# Mutating a nanobody against Streptomyces DsbA

Target, the disulfide bond formation protein DsbA from Streptomyces: MDHSPAVLDFWCELQCPDCRTALADLHALRERYGDRLEVRLRHFPLEKHKHAYAAAQAAEEAFTQGRGWAYTEAVLETTGDLAARGEPYLVRTAEALGLDAEEFDTALIDGRHLLAVDADQAEGRAIGVTGTPTYVIGGERLDGGQGQEGLRARIEEIADRLLAGA

Starting nanobody (VHH): QVQLVESGGGLVQAGGSLRLSCAASGRTFSIFAMGWFRQAPGKERDIVAAINLKSGITYYADSVKGRFTISRDNAKNTVYLQMNSLKPEDTAVYYCNAQVREYPGSPSKHSWGQGTQVTVSS

A model of the two together, with the target as the first chain:
């Protein structure tokens, strides 16, 4: 019936511990819906995290090279290492995933992804995103921060409605 | 597909000014940012200035802050780089850049102009 996927915007910051915790929900959602649900990374770097902008730019480069989600999840699973080691860790993670590390290092320096990150952050603020993770699906914004119960079930309810009504 | 047409480069004495123009055509609705990069002989291409088309927020490399100003004429899909107080170190090929997304959250893609030479003599 519907030839288009439902879209889930995942507003995320790569040093955010709650975004790391959210990976389990994202994996479950992908398992349940497959290609019927498209999860999109939306950057919302938090000022309190020193390497947030650099990590967002790194994720953009990883998407350019075709391994964006693998990279994003690898960084999120090791947020303590990013905090401790900084930008060299971002390049080393790319190398471990088989990405072009030289191009990756250049991309973190030459500013090519700065405005992509700024564009996401500006859009997030305009639609009322104030923290991470935040989910947007079917026009509904869901705060995924600390202590949110039933969040995945609500996302599934909206996704099921979108897929049935499409 | 986005096409970029640059103009305004040339030879100028140190302390002088130039204004670069870049007109975008084609699928311009997908452009979320435009700007300028430059590449000097033997160096890598680096961002000079850029502007986010929705927010209007600008970025400037430290080496050009206070001397260069990026602006956009939305009606003409054109961005300008006003370069004042030029120095020999500003000598480079300047490339117009447009950053394109198919949809919000998709990976960005870059479109490039052919480049325009700016030469600043001492």
């Amino acid at each position: 019936m519907d030839h288009s996927p439902a879209v889930l915007d995942f507003w995320c910051e790569l040093q955010c511990p709650d975004c790391r915790t959210a990976l389990a929900d994202l994996h479950a959602l992908r398992e349940r819906y497959g290609d019927r649900l498209e999860v999109r990374l939306r950057h919302f770097p938090l000022e309190k995290h020193k390497h947030a902008y650099a990590a967002a730019q790194a994720a953009e480069e990883a998407f350019t090279q075709g391994r964006g989600w693998a990279y994003t999840e690898a960084v999120l699973e090791t947020t303590g290492d990013l905090a401790a080691r900084g930008e060299p860790y971002l390049v080393r993670t790319a190398e471990a995933l088989g990405l072009d590390a030289e191009e990756f290092d250049t991309a973190l320096i030459d500013g090519r992804h700065l405005l992509a990150v700024d564009a996401d952050q500006a859009e997030g603020r305009a639609i009322g995103v104030t923290g991470t993770p935040t989910y947007v699906i079917g026009g509904e914004r869901l705060d995924g921060g600390q202590g949110q119960e039933g969040l995945r079930a609500r996302i599934e309810e909206i996704a099921d409605r979108l897929l049935a009504g499409a | 597909q986005v096409q970029l047409v640059e103009s305004g480069g040339g030879l100028v004495q140190a302390g002088g000014s130039l204004r670069l123009s870049c007109a975008a055509s084609g699928r311009t609705f997908s452009i979320f940012a435009m700007g300028w990069f430059r590449q000097a002989p033997g160096k890598e291409r680096d961002i000079v200035a850029a502007i986010n088309l929705k927010s209007g927020i600008t970025y400037y490399a430290d080496s050009v802050k206070g001397r260069f100003t990026i602006s956009r004429d939305n009606a003409k899909n054109t961005v300008y780089l006003q370069m004042n107080s030029l120095k020999p170190e500003d000598t480079a090929v300047y490339y117009c850049n447009a950053q394109v997304r198919e949809y919000p959250g998709s990976p960005s893609k870059h479109s490039w102009g052919q480049g325009t030479q700016v030469t600043v003599s001492s």

The site is mostly helical, centred on the target's stretch from Ile109 to Glu123. It also includes helical residues such as Glu60, Phe63 and Thr64, and strand residues between Glu38 and Arg42. In the starting complex, the binder's Phe32, Ala33 and Ala50 surround target Leu115, and its Tyr59 lies against Leu114. The framework meets target residues 110 to 112, while CDR3 reaches across to Glu60, Phe63 and the strand.

All structures and binding effects here are computed predictions, not measurements. Residues are numbered sequentially along each chain, without an antibody numbering scheme. Each mutant is made from, and compared with, the baseline, meaning the best design so far.

## 1. A33L

A33L, in CDR1, ranks far worse than the starting design. The binder's Ala33 rests against target Leu115, but with leucine the complex has no reliable predicted arrangement. Both side chains are hydrophobic, so the likely problem is shape: leucine's forked end may not fit here.

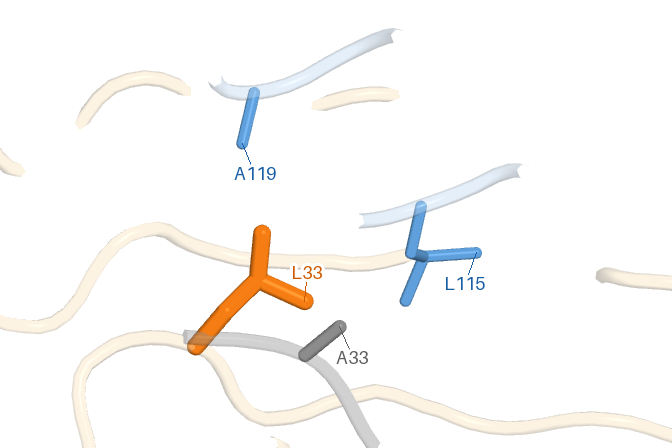
A33L beside target Leu115 and Ala119, with the old side chain gray, the new one orange and target residues blue. In every panel, a dashed line is a polar contact in that particular model; a bond that most other predictions lack is treated as absent in the text.

## 2. S55T/P107M

This double mutant scores far below the baseline. In the binder, Ser55 of CDR2 has no consistent contact with the target, while Pro107 of CDR3 lies against target Phe63. The mutant cannot be docked with confidence. A long, flexible methionine may suit that spot less than a compact ring, but the two mutations cannot be separated.

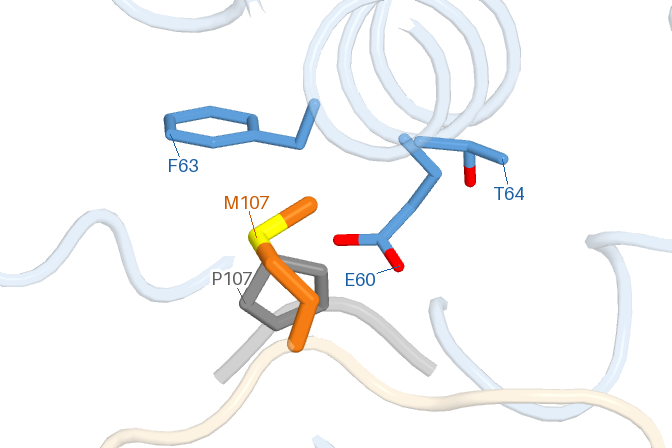
P107M laid onto the earlier design's pose, with target Glu60, Phe63 and Thr64.

## 3. F32S

With F32S in CDR1, the design ranks much worse. The binder's Phe32 covers a nonpolar patch formed by target Leu115, Ala116 and Ala119. Small, polar serine offers little to cover it with, which plausibly explains why the predicted binding mode becomes uncertain.

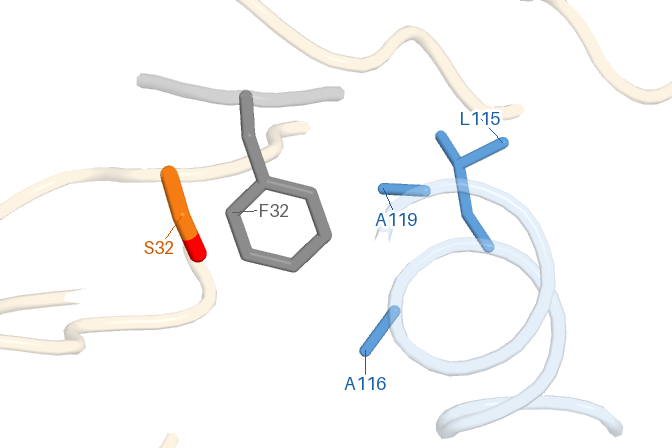
F32S with target Leu115, Ala116 and Ala119.

## 4. P107Y

P107Y scores below the baseline. Tyrosine could in principle stack on target Phe63, where the binder's proline sits, yet no dependable pose emerges. The larger ring may be hard to accommodate, or CDR3 may miss the backbone restraint of proline.

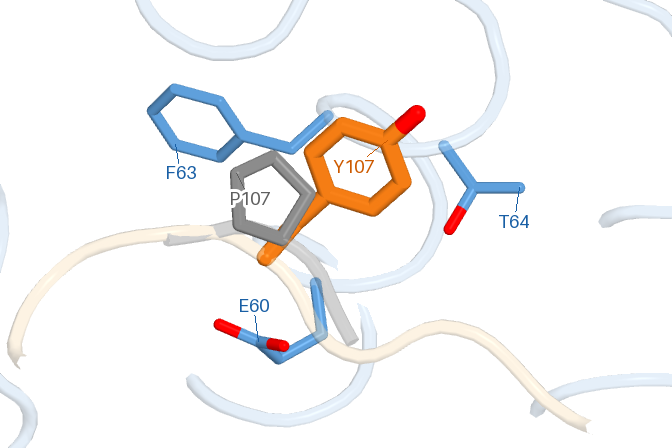
P107Y near target Glu60, Phe63 and Thr64.

## 5. A33I

A33I ranks better and becomes the baseline. Isoleucine keeps alanine's contact with target Leu115 and extends to Ala116. It is the same size as leucine but branches next to the backbone, so it presumably places its bulk where there is room.

The surroundings adjust too. The binder's Phe37 and His110 pick up target Asp110 and His113, respectively, and its Arg101 no longer sits near the like charge of target Arg42. Binder Phe32, however, loses touch with Ala119.

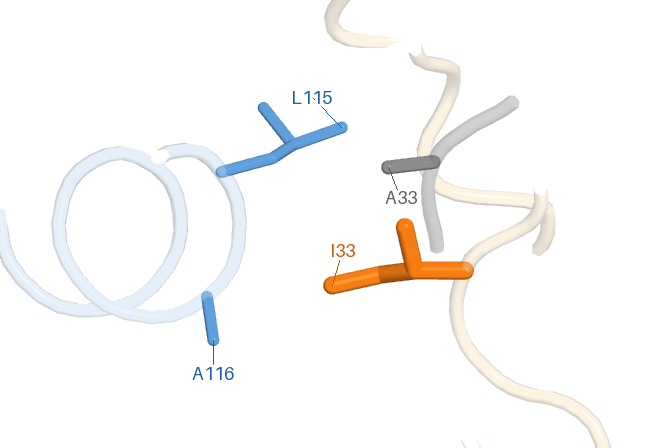
A33I with target Leu115 and Ala116.

## 6. P104E

The CDR3 mutation P104E puts the design far below the baseline. The binder's Pro104 only grazes target Arg40 and Arg42. A glutamate looks like a natural partner for these arginines, but the model gives no trustworthy complex. The proline may matter more for the shape of the loop than for its contacts.

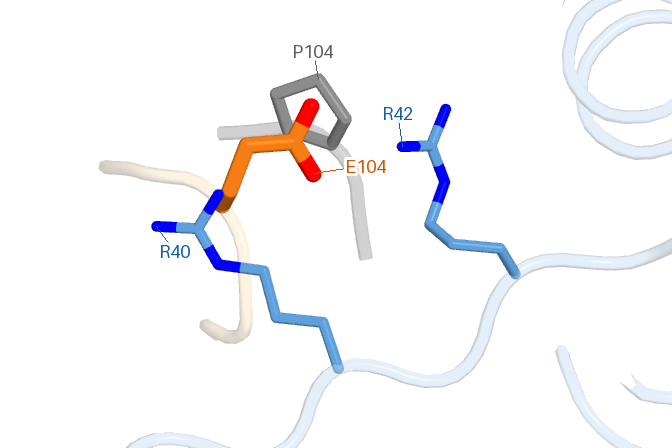
P104E near target Arg40 and Arg42.

## 7. Y59A

Y59A, in CDR2, ranks far worse. The binder's Tyr59 leans on target Leu114, and cutting it back to a methyl group leaves the docking unresolved. This position appears to need a side chain long enough to cover that leucine.

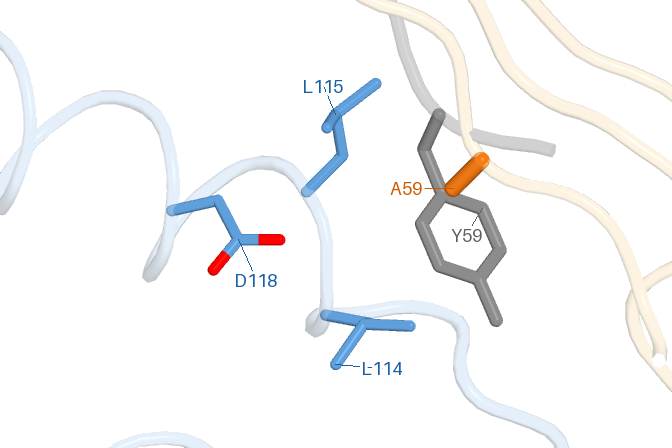
Y59A with target Leu114, Leu115 and Asp118.

## 8. T58Y

T58Y scores above the baseline and is carried forward. Threonine and tyrosine at this CDR2 position both just brush target Leu115, so the contacts do not explain the gain.

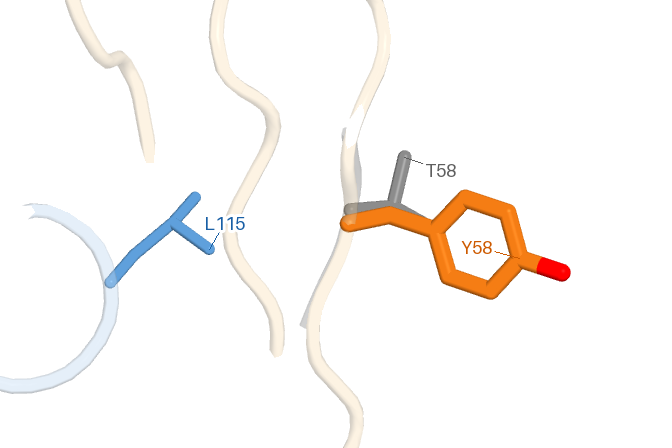
T58Y near target Leu115.

## 9. I33S

The I33S mutant ranks worse. Serine still touches target Leu115 but falls short of Ala116, and it brings a hydroxyl to a nonpolar surface. The binder's Phe32 gains contacts with Leu115, Ala116 and Ala119, apparently without making up the difference. In the framework, Phe37 loses its packing against target Asp110, and Arg45 its salt bridge to the same residue.

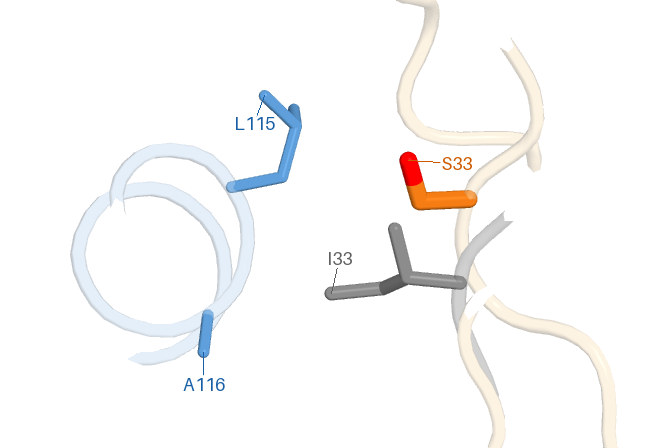
I33S with target Leu115 and Ala116.

## 10. R101T

R101T, in CDR3, scores well below the baseline, by a large margin. The binder's Arg101 forms a salt bridge with target Glu60, which short, neutral threonine cannot reproduce. The mutant has no convincing pose. The lost charge may be responsible, though arginine's length could also support the loop.

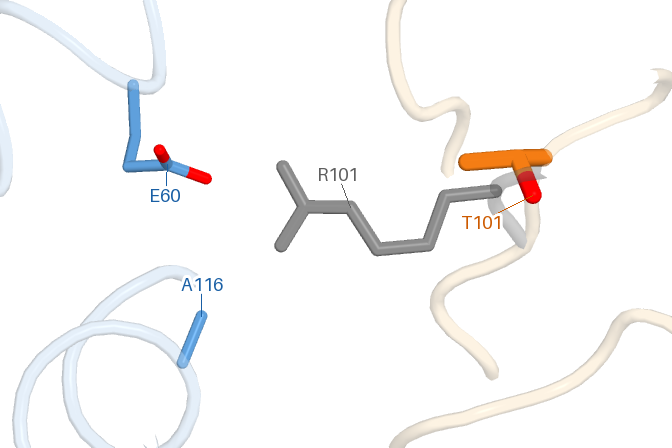
R101T laid onto the earlier design's pose, with target Glu60 and Ala116.

## 11. A50Y

With A50Y, the design ranks far worse. The binder's Ala50, in CDR2, sits directly against target Leu115. A tyrosine ring probably cannot fit in the space a methyl group occupies, and the prediction no longer settles on a binding mode.

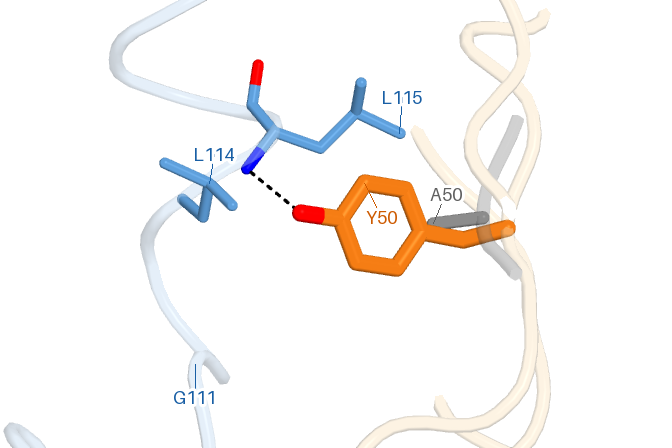
A50Y with target Gly111, Leu114 and Leu115.

## 12. I57L/Y59R

Together, these CDR2 mutations rank better, and both enter the baseline. The binder's Ile57 only skims target Leu115, Ala119 and Ala122, whereas Leu57 settles against Leu115, Asp118 and Ala119. Arg59 preserves tyrosine's contact with target Leu114 and adds a salt bridge to Asp118. Arginine suits such a spot because its hydrocarbon stem can cover a leucine while its charged tip meets an acid.

Either mutation, or both, could account for the gain. It comes despite the loss of the salt bridge from binder Arg101 to target Glu60, so that pairing is not required for a good rank.

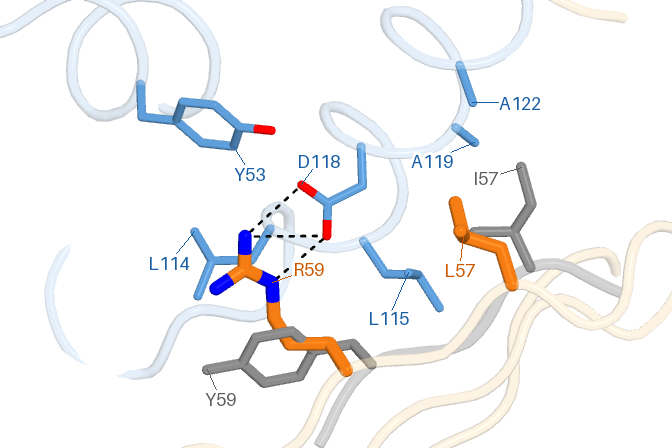
I57L/Y59R with target Tyr53, Leu114, Leu115, Asp118, Ala119 and Ala122.

## 13. I33V

I33V scores far below the baseline. Valine has isoleucine's branching but one carbon fewer, and it touches target Leu115 without reaching Ala116. Binder Glu44 also loses contact with target Ile109, while the Arg101 salt bridge to target Glu60 returns. The shorter reach is a plausible cause, though it does not explain why the drop is so large when serine's was more moderate on an earlier baseline.

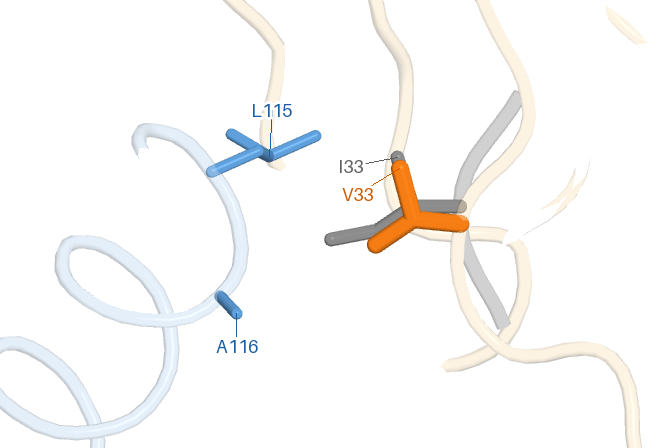
I33V with target Leu115 and Ala116.

## 14. F32Y/P107A

This mutant ranks about level with the baseline and is not kept. The binder's Phe32 lies against target Ala116, while Tyr32 only brushes Ala119. Ala107 maintains proline's contact with target Phe63, and binder Arg101 again pairs with Glu60.

The two effects could offset each other. Even so, proline is evidently dispensable at 107 in this combination, which suggests that bulk was the difficulty with tyrosine there.

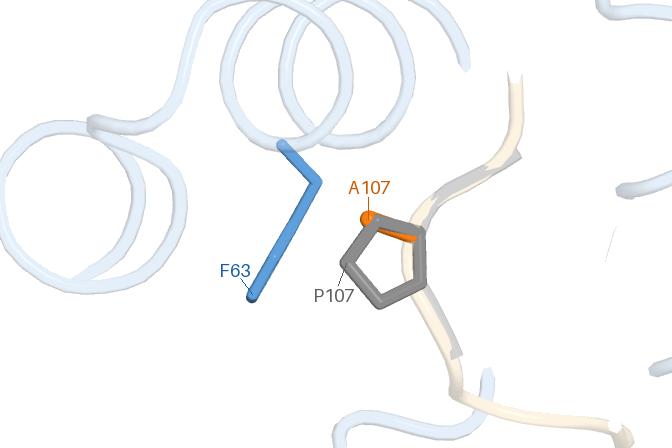
P107A beside target Phe63.

## 15. S55D

S55D scores above the baseline and replaces it. Neither serine nor aspartate at this CDR2 position makes a lasting contact with the target. Elsewhere, the binder's Phe32 gains target Ala119 and its Arg45 packs against Asp110. Any benefit is presumably indirect, perhaps through the conformation of the loop.

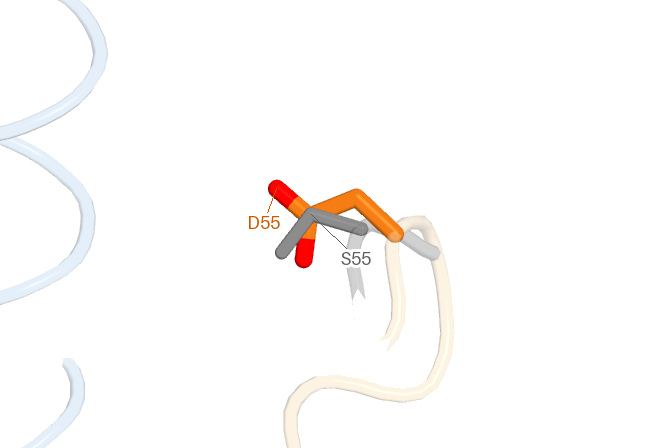
S55D, with no target residue close enough to be drawn.

## 16. I33M

The design ranks far worse with I33M. Methionine contacts target Leu115 but misses Ala116 despite its length, and the neighbouring binder Phe32 loses Ala119. Of the residues tried at position 33, only isoleucine is seen to engage both Leu115 and Ala116. This points to a requirement for shape beyond size or hydrophobicity.

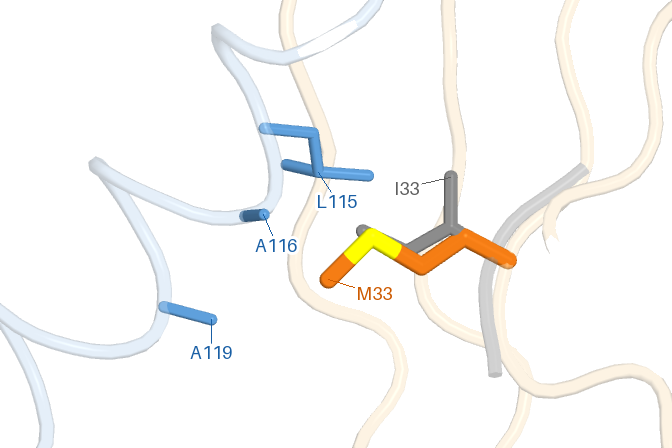
I33M with target Leu115, Ala116 and Ala119.

## 17. F32I

F32I falls far below the baseline. The binder's Phe32 spans target Ala116 and Ala119, while isoleucine makes no stable target contact. The return of binder Arg101's salt bridge to Glu60 does not compensate. Given the results with serine and tyrosine, a broad aromatic ring seems the best match for this shallow patch of alanines.

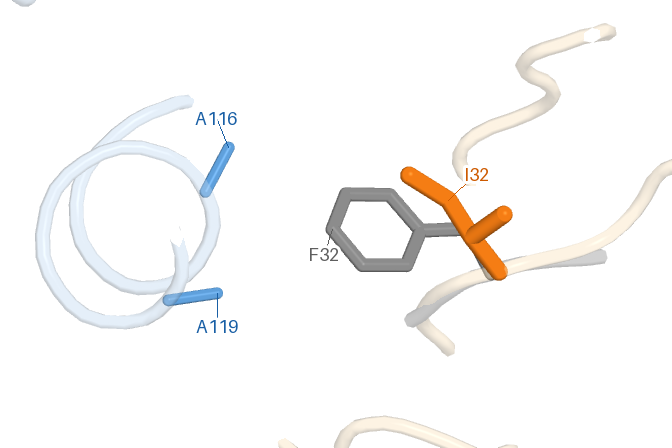
F32I with target Ala116 and Ala119.

## The final design

The best design is the mutant from step 15, carrying A33I/S55D/I57L/T58Y/Y59R. It ranks far better than the starting nanobody, and its interface is predicted with confidence.

Final sequence: QVQLVESGGGLVQAGGSLRLSCAASGRTFSIFIMGWFRQAPGKERDIVAAINLKDGLYRYADSVKGRFTISRDNAKNTVYLQMNSLKPEDTAVYYCNAQVREYPGSPSKHSWGQGTQVTVSS

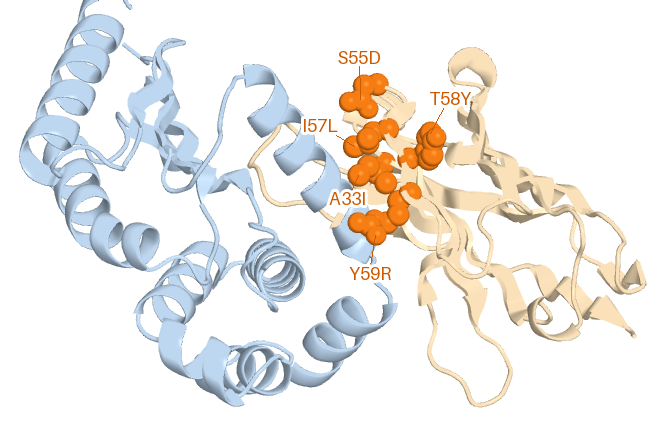
The whole final complex, with the target pale blue, the binder pale orange and the side chains that differ from the start as orange spheres.

## What this target wants

The predictions favor close nonpolar packing on the target helix carrying Leu114, Leu115, Ala116 and Ala119. On the binder, that means isoleucine at 33, an aromatic ring at 32 (phenylalanine is the best supported) and a small residue such as alanine at 50. Position 59 appears to need a long side chain over target Leu114. Arginine there also pairs with Asp118 and is favored in combination with leucine at 57. Tyr58 and Asp55 help for reasons that direct contacts do not reveal.

Around this core, the binder's framework meets target Asp110 through Phe37, an Arg45 salt bridge and an Ile47 backbone hydrogen bond. In CDR3, Tyr103 hydrogen bonds to target Glu38, Ser108 does so to Thr64, and His110 lies against Arg112 and His113. None of these binder residues was mutated, so their importance is untested. The predictions also favor a compact residue at binder position 107, facing target Phe63, and keeping Pro104 and Arg101, although neither has a firm contact in the final model.

They argue against bulk at 50 or 107, shortening 59 or 101, and giving up the ring at 32. A glutamate at 104 is disfavored despite the nearby target arginines. At 33, even close relatives of isoleucine, namely leucine, valine and methionine, are predicted to be poor substitutes.